The starting design is a 74-residue minibinder whose first and third helices rest against the target, a nitrate reductase molybdenum cofactor assembly chaperone from Anaeromyxobacter. All structures and changes in binding here come from computation, not experiment.

Target: MGGELYERLSELLEYPGPRVGERVAACIARLEARAPAARALREFERLLEGVPVGQLQESYTAAFDLDPSCSPHVGYRLLGPDSRRGTFLARLAARYRARGFSAGRELPDHLTVLLRFLAHAPDEPDRGELVGECLVPALSSLARELRRREHPYAPLAEAIQLVLEVDARGERAR

Starting design: MEDFDKMSIEELVEEAKELLERIMERGGYSKEDKEIYEDLFAAAEERAKKAGPDEYHVLRQLLEYVEVLREIMQ

Predicted complex (target, then binder):
């Protein structure tokens, strides 16, 4: 159910390859047609039409790799350049290890890692806190900053924010 | 001691990740760990001066590890 969607969204937030348009379409297909997140992903899909992947890669790096205000690292977004981020990273790493989950090359607080973790551990006891207190605020601030810059990834960040908000509410409604 | 000058940016990321994981598992760092960090910092600075656009993404991964290590070791 939600795990496949989070895995697909994580792939979309990675450094883009030539098949990014195909991956957006596949992600849209996993959402209800009227869902606000599906509408946001269709906006992202339209923005990608006819754009060479090299141009999209330049846009990606300009924001996510070079501009701290667009950082995809949840700990950095919540805490800034603060020694408390190290404690946050250590706690995430311990949770990942306990679940047999690997962050790969990225730091434990990278959004793509956290989305993959949500897919890996759907029944994590403290999941609601991670989603509601960490991921939703981080995506809200990231999406706002990307929109301010008129960045082509703003609709994707908004879609992920919307999915996470539904997830946070779903624990109460389901 | 590893020769960081001959490593790719990807290899430097793996070195930085290994150092950070070791520090997090121990709950602290040794004098040798700090020396490795200083060498990683120097290598990252050198690569940042020469990086082309195609390298920015992997360079950023390296720089983020180095920044986290710096924050821990302050």
């Amino acid at each position: 159910m939600g795990g496949e969607l989070y895995e697909r969204l994580s792939e979309l937030l990675e450094y883009p390859g030539p098949r990014v348009g195909e991956r957006v379409a596949a992600c849209i297909a996993r959402l209800e047609a009227r869902a606000p997140a599906a509408r946001a992903l269709r906006e992202f899909e339209r923005l990608l039409e006819g754009v060479p992947v090299g141009q999209l890669q330049e846009s990606y790096t300009a924001a996510f790799d070079l501009d701290p205000s667009c950082s995809p690292h949840v700990g950095y977004r919540l805490l800034g350049p603060d020694s408390r981020r190290g404690t946050f990273l250590a706690r995430l790493a311990a949770r990942y290890r306990a679940r047999g989950f690997s962050a790969g090359r990225e730091l434990p607080d990278h959004l793509t890692v956290l989305l993959r973790f949500l897919a890996h551990a759907p029944d994590e006891p403290d999941r609601g806190e991670l989603v509601g207190e960490c991921l939703v605020p981080a995506l809200s601030s990231l999406a706002r900053e990307l929109r301010r810059r008129e960045h082509p990834y703003a609709p994707l960040a908004e879609a992920i924010q919307l999915v996470l908000e539904v997830d946070a509410r779903g624990e109460r409604a389901r | 001691m590893e020769d960081f000058d001959k490593m790719s940016i990807e290899e430097l990321v793996e070195e930085a990740k290994e150092l950070l994981e070791r520090i997090m598992e121990r709950g602290g760092y040794s004098k040798e760990d700090k020396e490795i960090y200083e060498d990683l910092f120097a290598a990252a600075e050198e690569r940042a001066k020469k990086a082309g656009p195609d390298e920015y993404h992997v360079l950023r991964q390296l720089l983020e590890y180095v920044e986290v290590l710096r924050e821990i070791m302050q």

The binder's third helix makes most of the contacts, running from the target's Tyr60 and Asp65, past its Arg105–Leu107 loop, to its Pro81. The first helix reaches the same loop and the target's Leu89, Ala90 and Arg97. Every mutation is in the binder.

## Variant 1

Problem: Gln61 hydrogen-bonds to the target's Glu106 and lies against Arg105, while Val68 contacts the target's Leu89 and Leu107. What follows from glutamine 61 to arginine with valine 68 to alanine?

Solution: The pair is predicted to diminish binding greatly, and no reliable pose emerges. Arginine may repel the target's Arg105, and alanine may leave a hydrophobic gap.

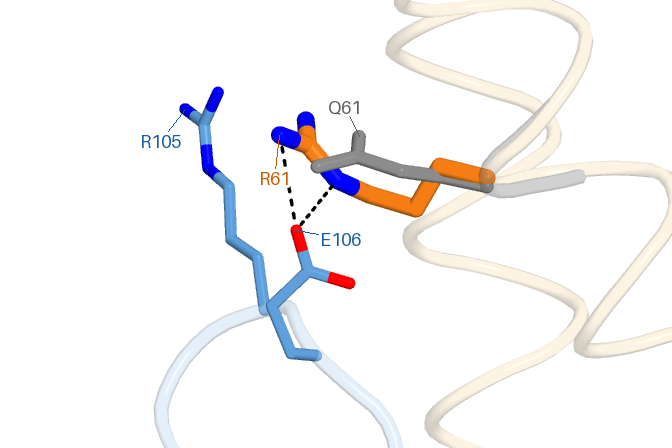
Glutamine 61 to arginine beside the target's Arg105 and Glu106, with the old side chain gray, the new one orange and target residues blue. In every panel, a dashed line is a polar contact in that particular model; only those that persist from model to model count as bonds in the text.

## Variant 2

Problem: Glu10 grazes the target's Arg105, and Glu71 rests on its Pro81. How do glutamate 10 to tyrosine and glutamate 71 to phenylalanine fare?

Solution: The score is essentially unchanged. The rings settle on those same partners, and the binder's Met24 gains the target's Ala93. Aromatics seem tolerated here, without evident benefit.

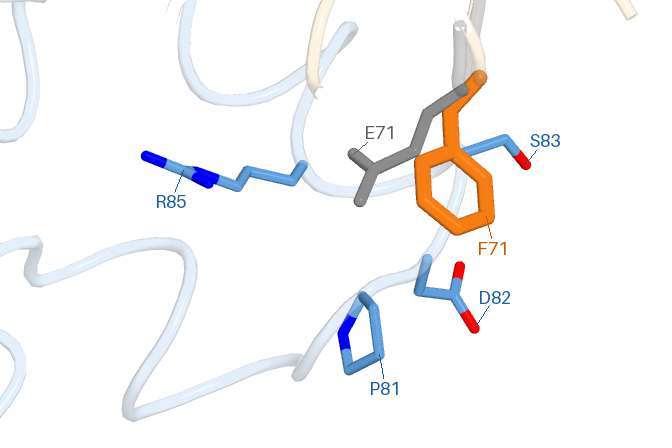
Glutamate 71 to phenylalanine, with the target's Pro81, Asp82, Ser83 and Arg85.

## Variant 3

Problem: Lys17 hydrogen-bonds to the target's backbone at Gly104. Tyr65 does so at Arg105 and Glu106, also contacting Leu107. What about lysine 17 to leucine with tyrosine 65 to histidine?

Solution: This variant is inferior by the score. His65 keeps the bond to the target's Arg105 but not Glu106, and Leu17 only brushes the loop. Lost backbone bonds may be the cost.

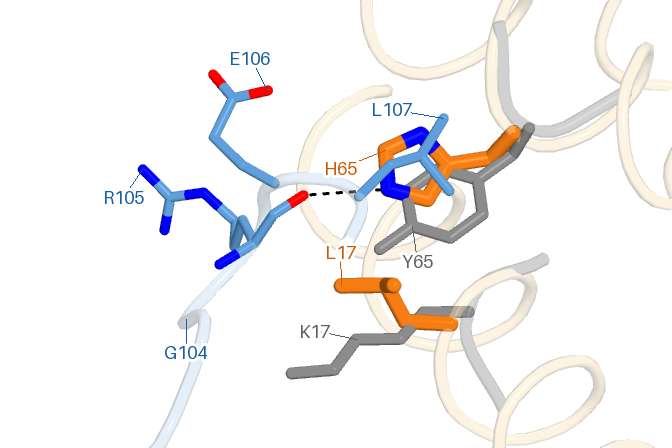
Tyrosine 65 to histidine and lysine 17 to leucine, by target residues Gly104 to Leu107.

## Variant 4

Problem: His57 sits against the target's Tyr15 and Tyr60 and bonds to Asp65. Gln61 meets the target's loop, and Glu71 its Pro81. What do histidine 57 to serine, glutamine 61 to asparagine and glutamate 71 to arginine do?

Solution: Together they are predicted to diminish binding. Asn61 bonds to the target's Arg105 and Glu106, and Arg71 to its Pro81 backbone, but Ser57 has no lasting contact. Vacating the histidine's site probably outweighs those bonds.

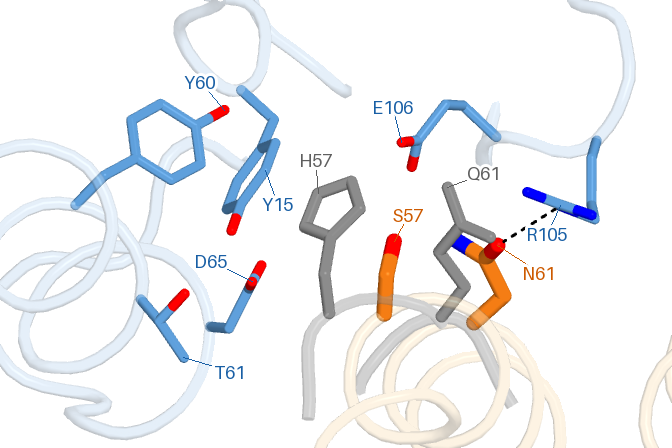
Histidine 57 to serine and glutamine 61 to asparagine, with the target's Tyr15, Tyr60, Asp65, Arg105 and Glu106.

## Variant 5

Problem: Leu20 skims the target's Leu107, and Gln61 bonds to its Glu106. What comes of leucine 20 to tyrosine with glutamine 61 to asparagine?

Solution: The result is far inferior by the score. Neither new residue makes firm contact, and the binder's Met24 and His57 lose packing. The bulky tyrosine may disturb how the helices sit.

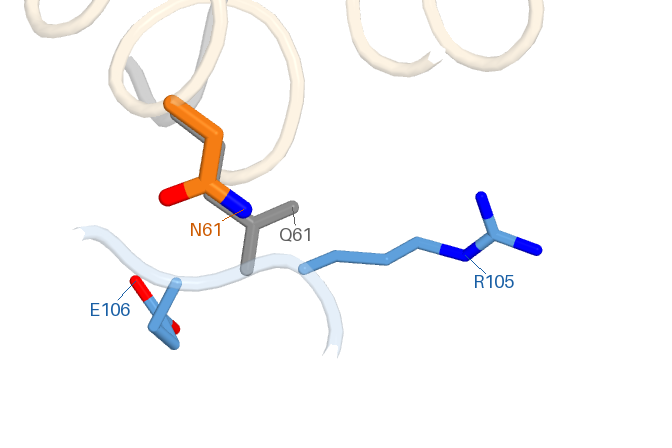
Glutamine 61 to asparagine, near the target's Arg105 and Glu106.

## Variant 6

Problem: Glu10 hardly reaches the target, whereas Glu64 forms a salt bridge with the target's Arg85 and contacts His73 and Leu107. How do glutamate 10 to proline and glutamate 64 to lysine compare?

Solution: Predicted binding holds about level. Pro10 stays marginal, and Lys64 keeps only the target's His73. Since the charge is reversed, the bridge appears dispensable.

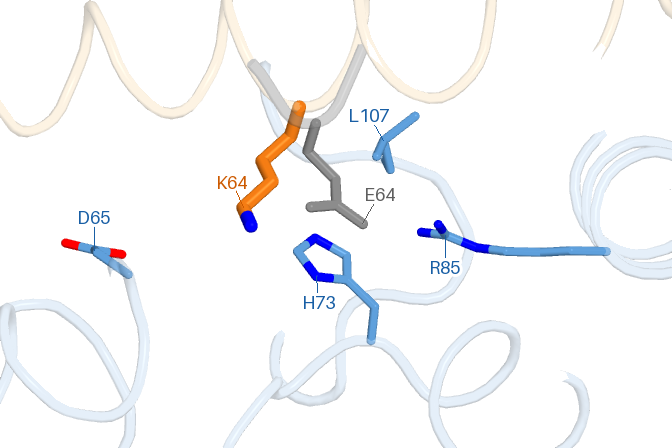
Glutamate 64 to lysine, with the target's Asp65, His73, Arg85 and Leu107.

## Variant 7

Problem: Glu25, Gln61 and Glu64 make polar links to the target's Arg97, Glu106 and Arg85, respectively. What happens with glutamate 25 to glutamine, glutamine 61 to lysine and glutamate 64 to isoleucine?

Solution: The trio is predicted to diminish binding sharply, leaving no trustworthy pose. A positive charge beside the target's Arg105 is again a suspect, though two acidic partners for target arginines also disappear.

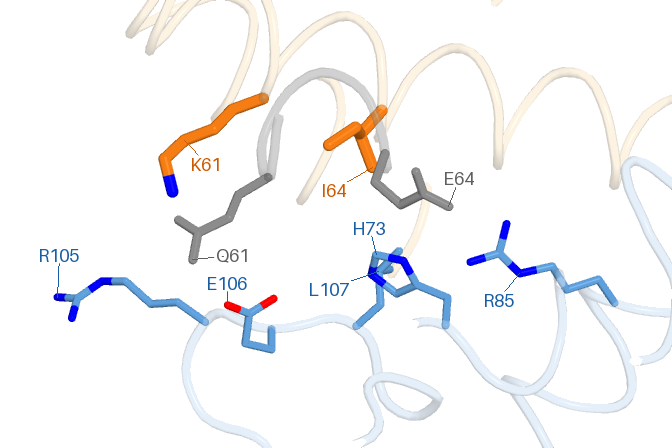
Glutamate 64 to isoleucine and glutamine 61 to lysine, with the target's His73, Arg85 and Arg105 to Leu107.

## Variant 8

Problem: His57 bonds to the target's Asp65, and Gln61 to its Glu106. What is the effect of histidine 57 to valine with glutamine 61 to glutamate?

Solution: By the score this is far inferior, and its placement is uncertain. Valine cannot supply the histidine's hydrogen bond, and glutamate may repel the target's Glu106.

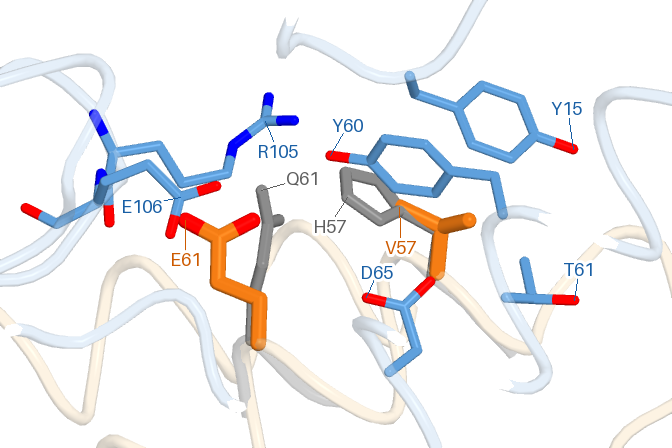
Histidine 57 to valine and glutamine 61 to glutamate, laid onto the earlier design's pose, with the target's Tyr15, Tyr60, Asp65, Arg105 and Glu106.

## Variant 9

Problem: Glu25 pairs with the target's Arg97, and Glu71 lies on its Pro81. Where do glutamate 25 to aspartate and glutamate 71 to isoleucine lead?

Solution: They are predicted to boost binding, and this variant becomes the running best. Asp25 keeps the salt bridge, Ile71 covers the target's Pro81 and Ser83, and the binder's Ile72 reaches the target's Gly86. Snugger nonpolar packing plausibly helps.

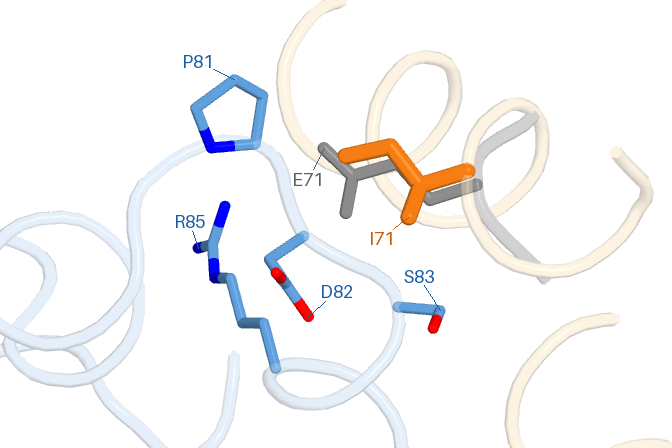
Glutamate 71 to isoleucine, with the target's Pro81, Asp82, Ser83 and Arg85.

## Variant 10

Problem: Pro53 has no stable contact, and Glu64 still meets the target's Arg85, His73 and Leu107. What do proline 53 to lysine and glutamate 64 to serine bring?

Solution: Superior by the score, this is the new running best. Lys53 just grazes the target's Glu58, and Ser64 its His73 and Leu107. The contacts do not explain the gain, though removing proline might steady the helix.

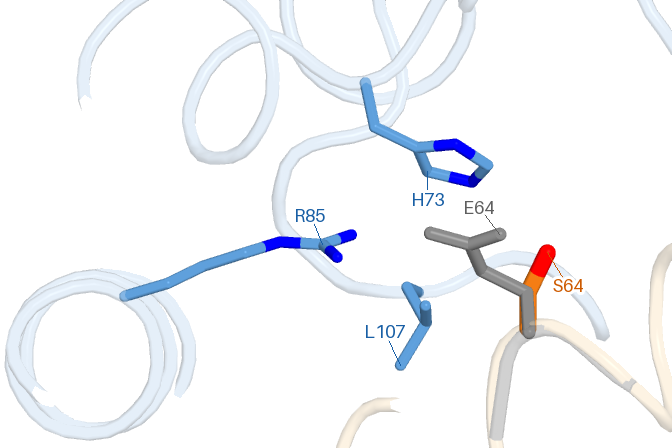
Glutamate 64 to serine, with the target's His73, Arg85 and Leu107.

## Variant 11

Problem: Met24 lies across the target's Leu89, Ala90 and Ala93, and Gln61 bonds to its Glu106. How do methionine 24 to leucine and glutamine 61 to leucine perform?

Solution: Predicted binding hardly moves. Leu24 loses the target's Ala93, and Leu61 rests on its Arg105 and Glu106 without a hydrogen bond. Packing against their carbon chains may suffice.

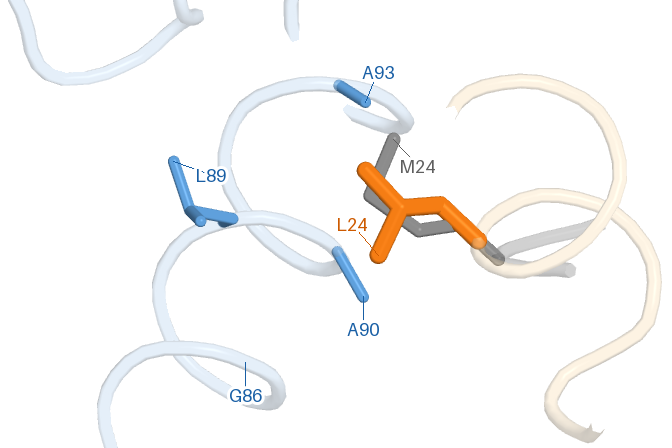
Methionine 24 to leucine, with the target's Gly86, Leu89, Ala90 and Ala93.

## Variant 12

Problem: Lys17 bonds to the target's Gly104 backbone, and Asp25 pairs with its Arg97. What results from lysine 17 to isoleucine with aspartate 25 to glycine?

Solution: These mutations are predicted to diminish binding. Ile17 leans on the target's Arg105, which also gains a salt bridge from the binder's Glu14, but Gly25 loses contact. Both original polar links vanish, and glycine may loosen the helix.

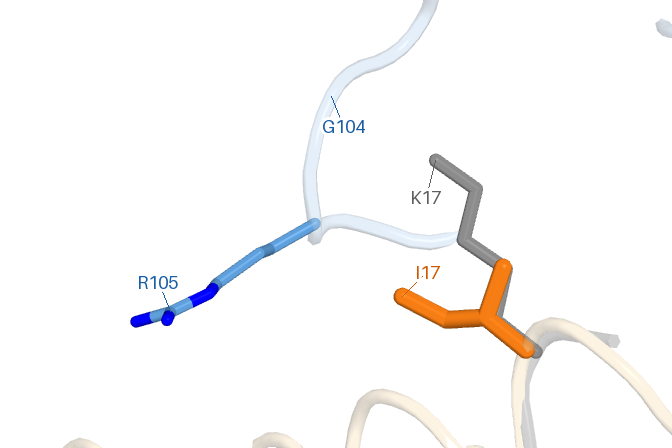
Lysine 17 to isoleucine, by the target's Gly104 and Arg105.

## Variant 13

Problem: Asp25 pairs with the target's Arg97, while Gln61 and Tyr65 hydrogen-bond to its Arg105–Leu107 loop. What about aspartate 25 to glutamate, glutamine 61 to isoleucine and tyrosine 65 to histidine?

Solution: The combination is superior by the score and becomes the running best. Packing replaces the polar links: Glu25 on the target's Arg97, Ile61 on Arg105 and Glu106, and His65 on Glu106 and Leu107. Close fit may matter more than these bonds. His65 also appears in variant 3, so losing Lys17 now seems the likelier cost there.

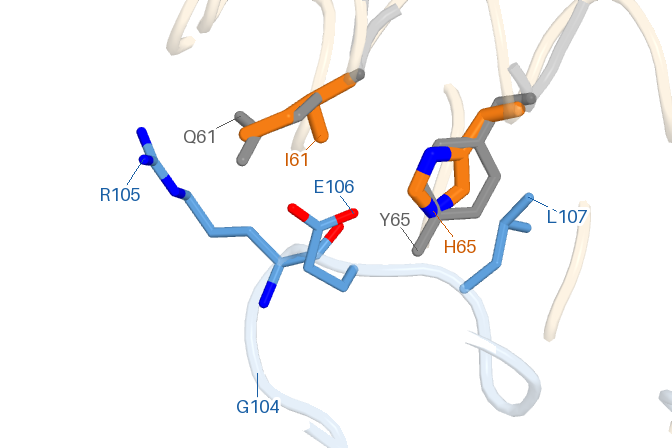
Tyrosine 65 to histidine and glutamine 61 to isoleucine, along target residues Gly104 to Leu107.

## Variant 14

Problem: Glu10 skims the target's Arg105, Arg26 has no regular partner, and Tyr56 contacts the target's Thr61 and Leu66. What follows from glutamate 10 to aspartate, arginine 26 to alanine and tyrosine 56 to leucine?

Solution: The score stays much the same. Asp10 forms a salt bridge with the target's Arg105, Ala26 remains unengaged, and Leu56 keeps only the target's Thr61. Gains and losses may cancel.

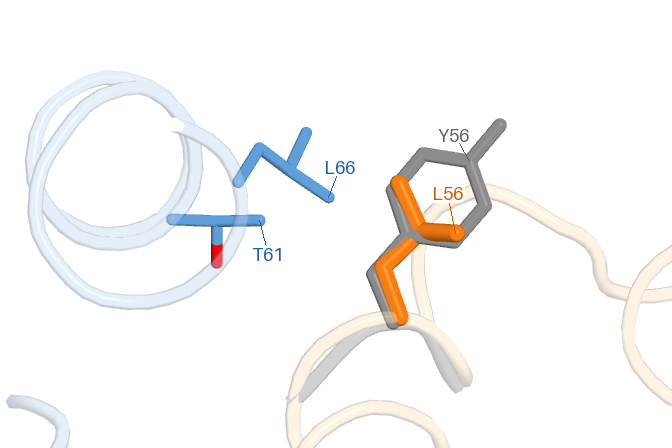
Tyrosine 56 to leucine, with the target's Thr61 and Leu66.

## Variant 15

Problem: Val13 brushes the target's Arg105, and Ile61 rests on its Arg105 and Glu106. How do valine 13 to serine and isoleucine 61 to threonine fare?

Solution: This pair is inferior by the score. Ser13 loses contact, and Thr61 scarcely reaches the loop. Smaller polar side chains probably cover it too thinly.

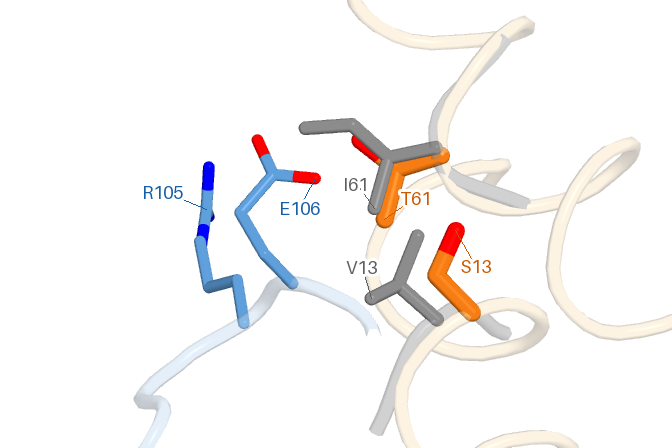
Isoleucine 61 to threonine and valine 13 to serine, near the target's Arg105 and Glu106.

## What the target wants

Variant 13 is the best overall, far superior to the start by the score, with a confidently modelled interface. It carries Lys53, Ile61, Ser64, His65 and Ile71, with position 25 back at glutamate.

Final design: MEDFDKMSIEELVEEAKELLERIMERGGYSKEDKEIYEDLFAAAEERAKKAGKDEYHVLRILLSHVEVLRIIMQ

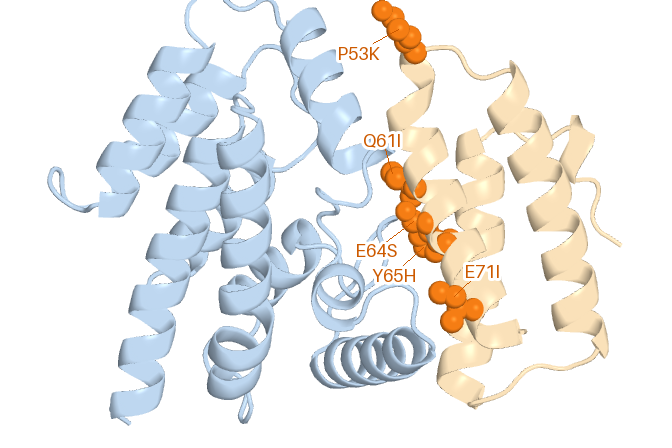
The final complex, target pale blue and binder pale orange, with side chains that differ from the start as orange spheres.

Because mutations always come in groups, each preference is an inference. The predictions favor covering the target's Arg105–Leu107 loop with isoleucine at binder position 61, histidine or tyrosine at 65 and valine at 68, with Lys17 bonding to the target's Gly104 backbone.

They also favor keeping the binder's His57 against the target's Tyr15, Tyr60 and Asp65, with Arg60 pairing with the target's Asp65 and Glu106. Nonpolar side chains suit position 24, on the target's Leu89 and Ala90, and position 71, where isoleucine meets its Pro81. An acidic residue suits 25, beside the target's Arg97, while serine suffices at 64.

They argue against charged or short polar residues at binder position 61, replacing His57 or Lys17, tyrosine at 20, glycine at 25 and alanine at 68.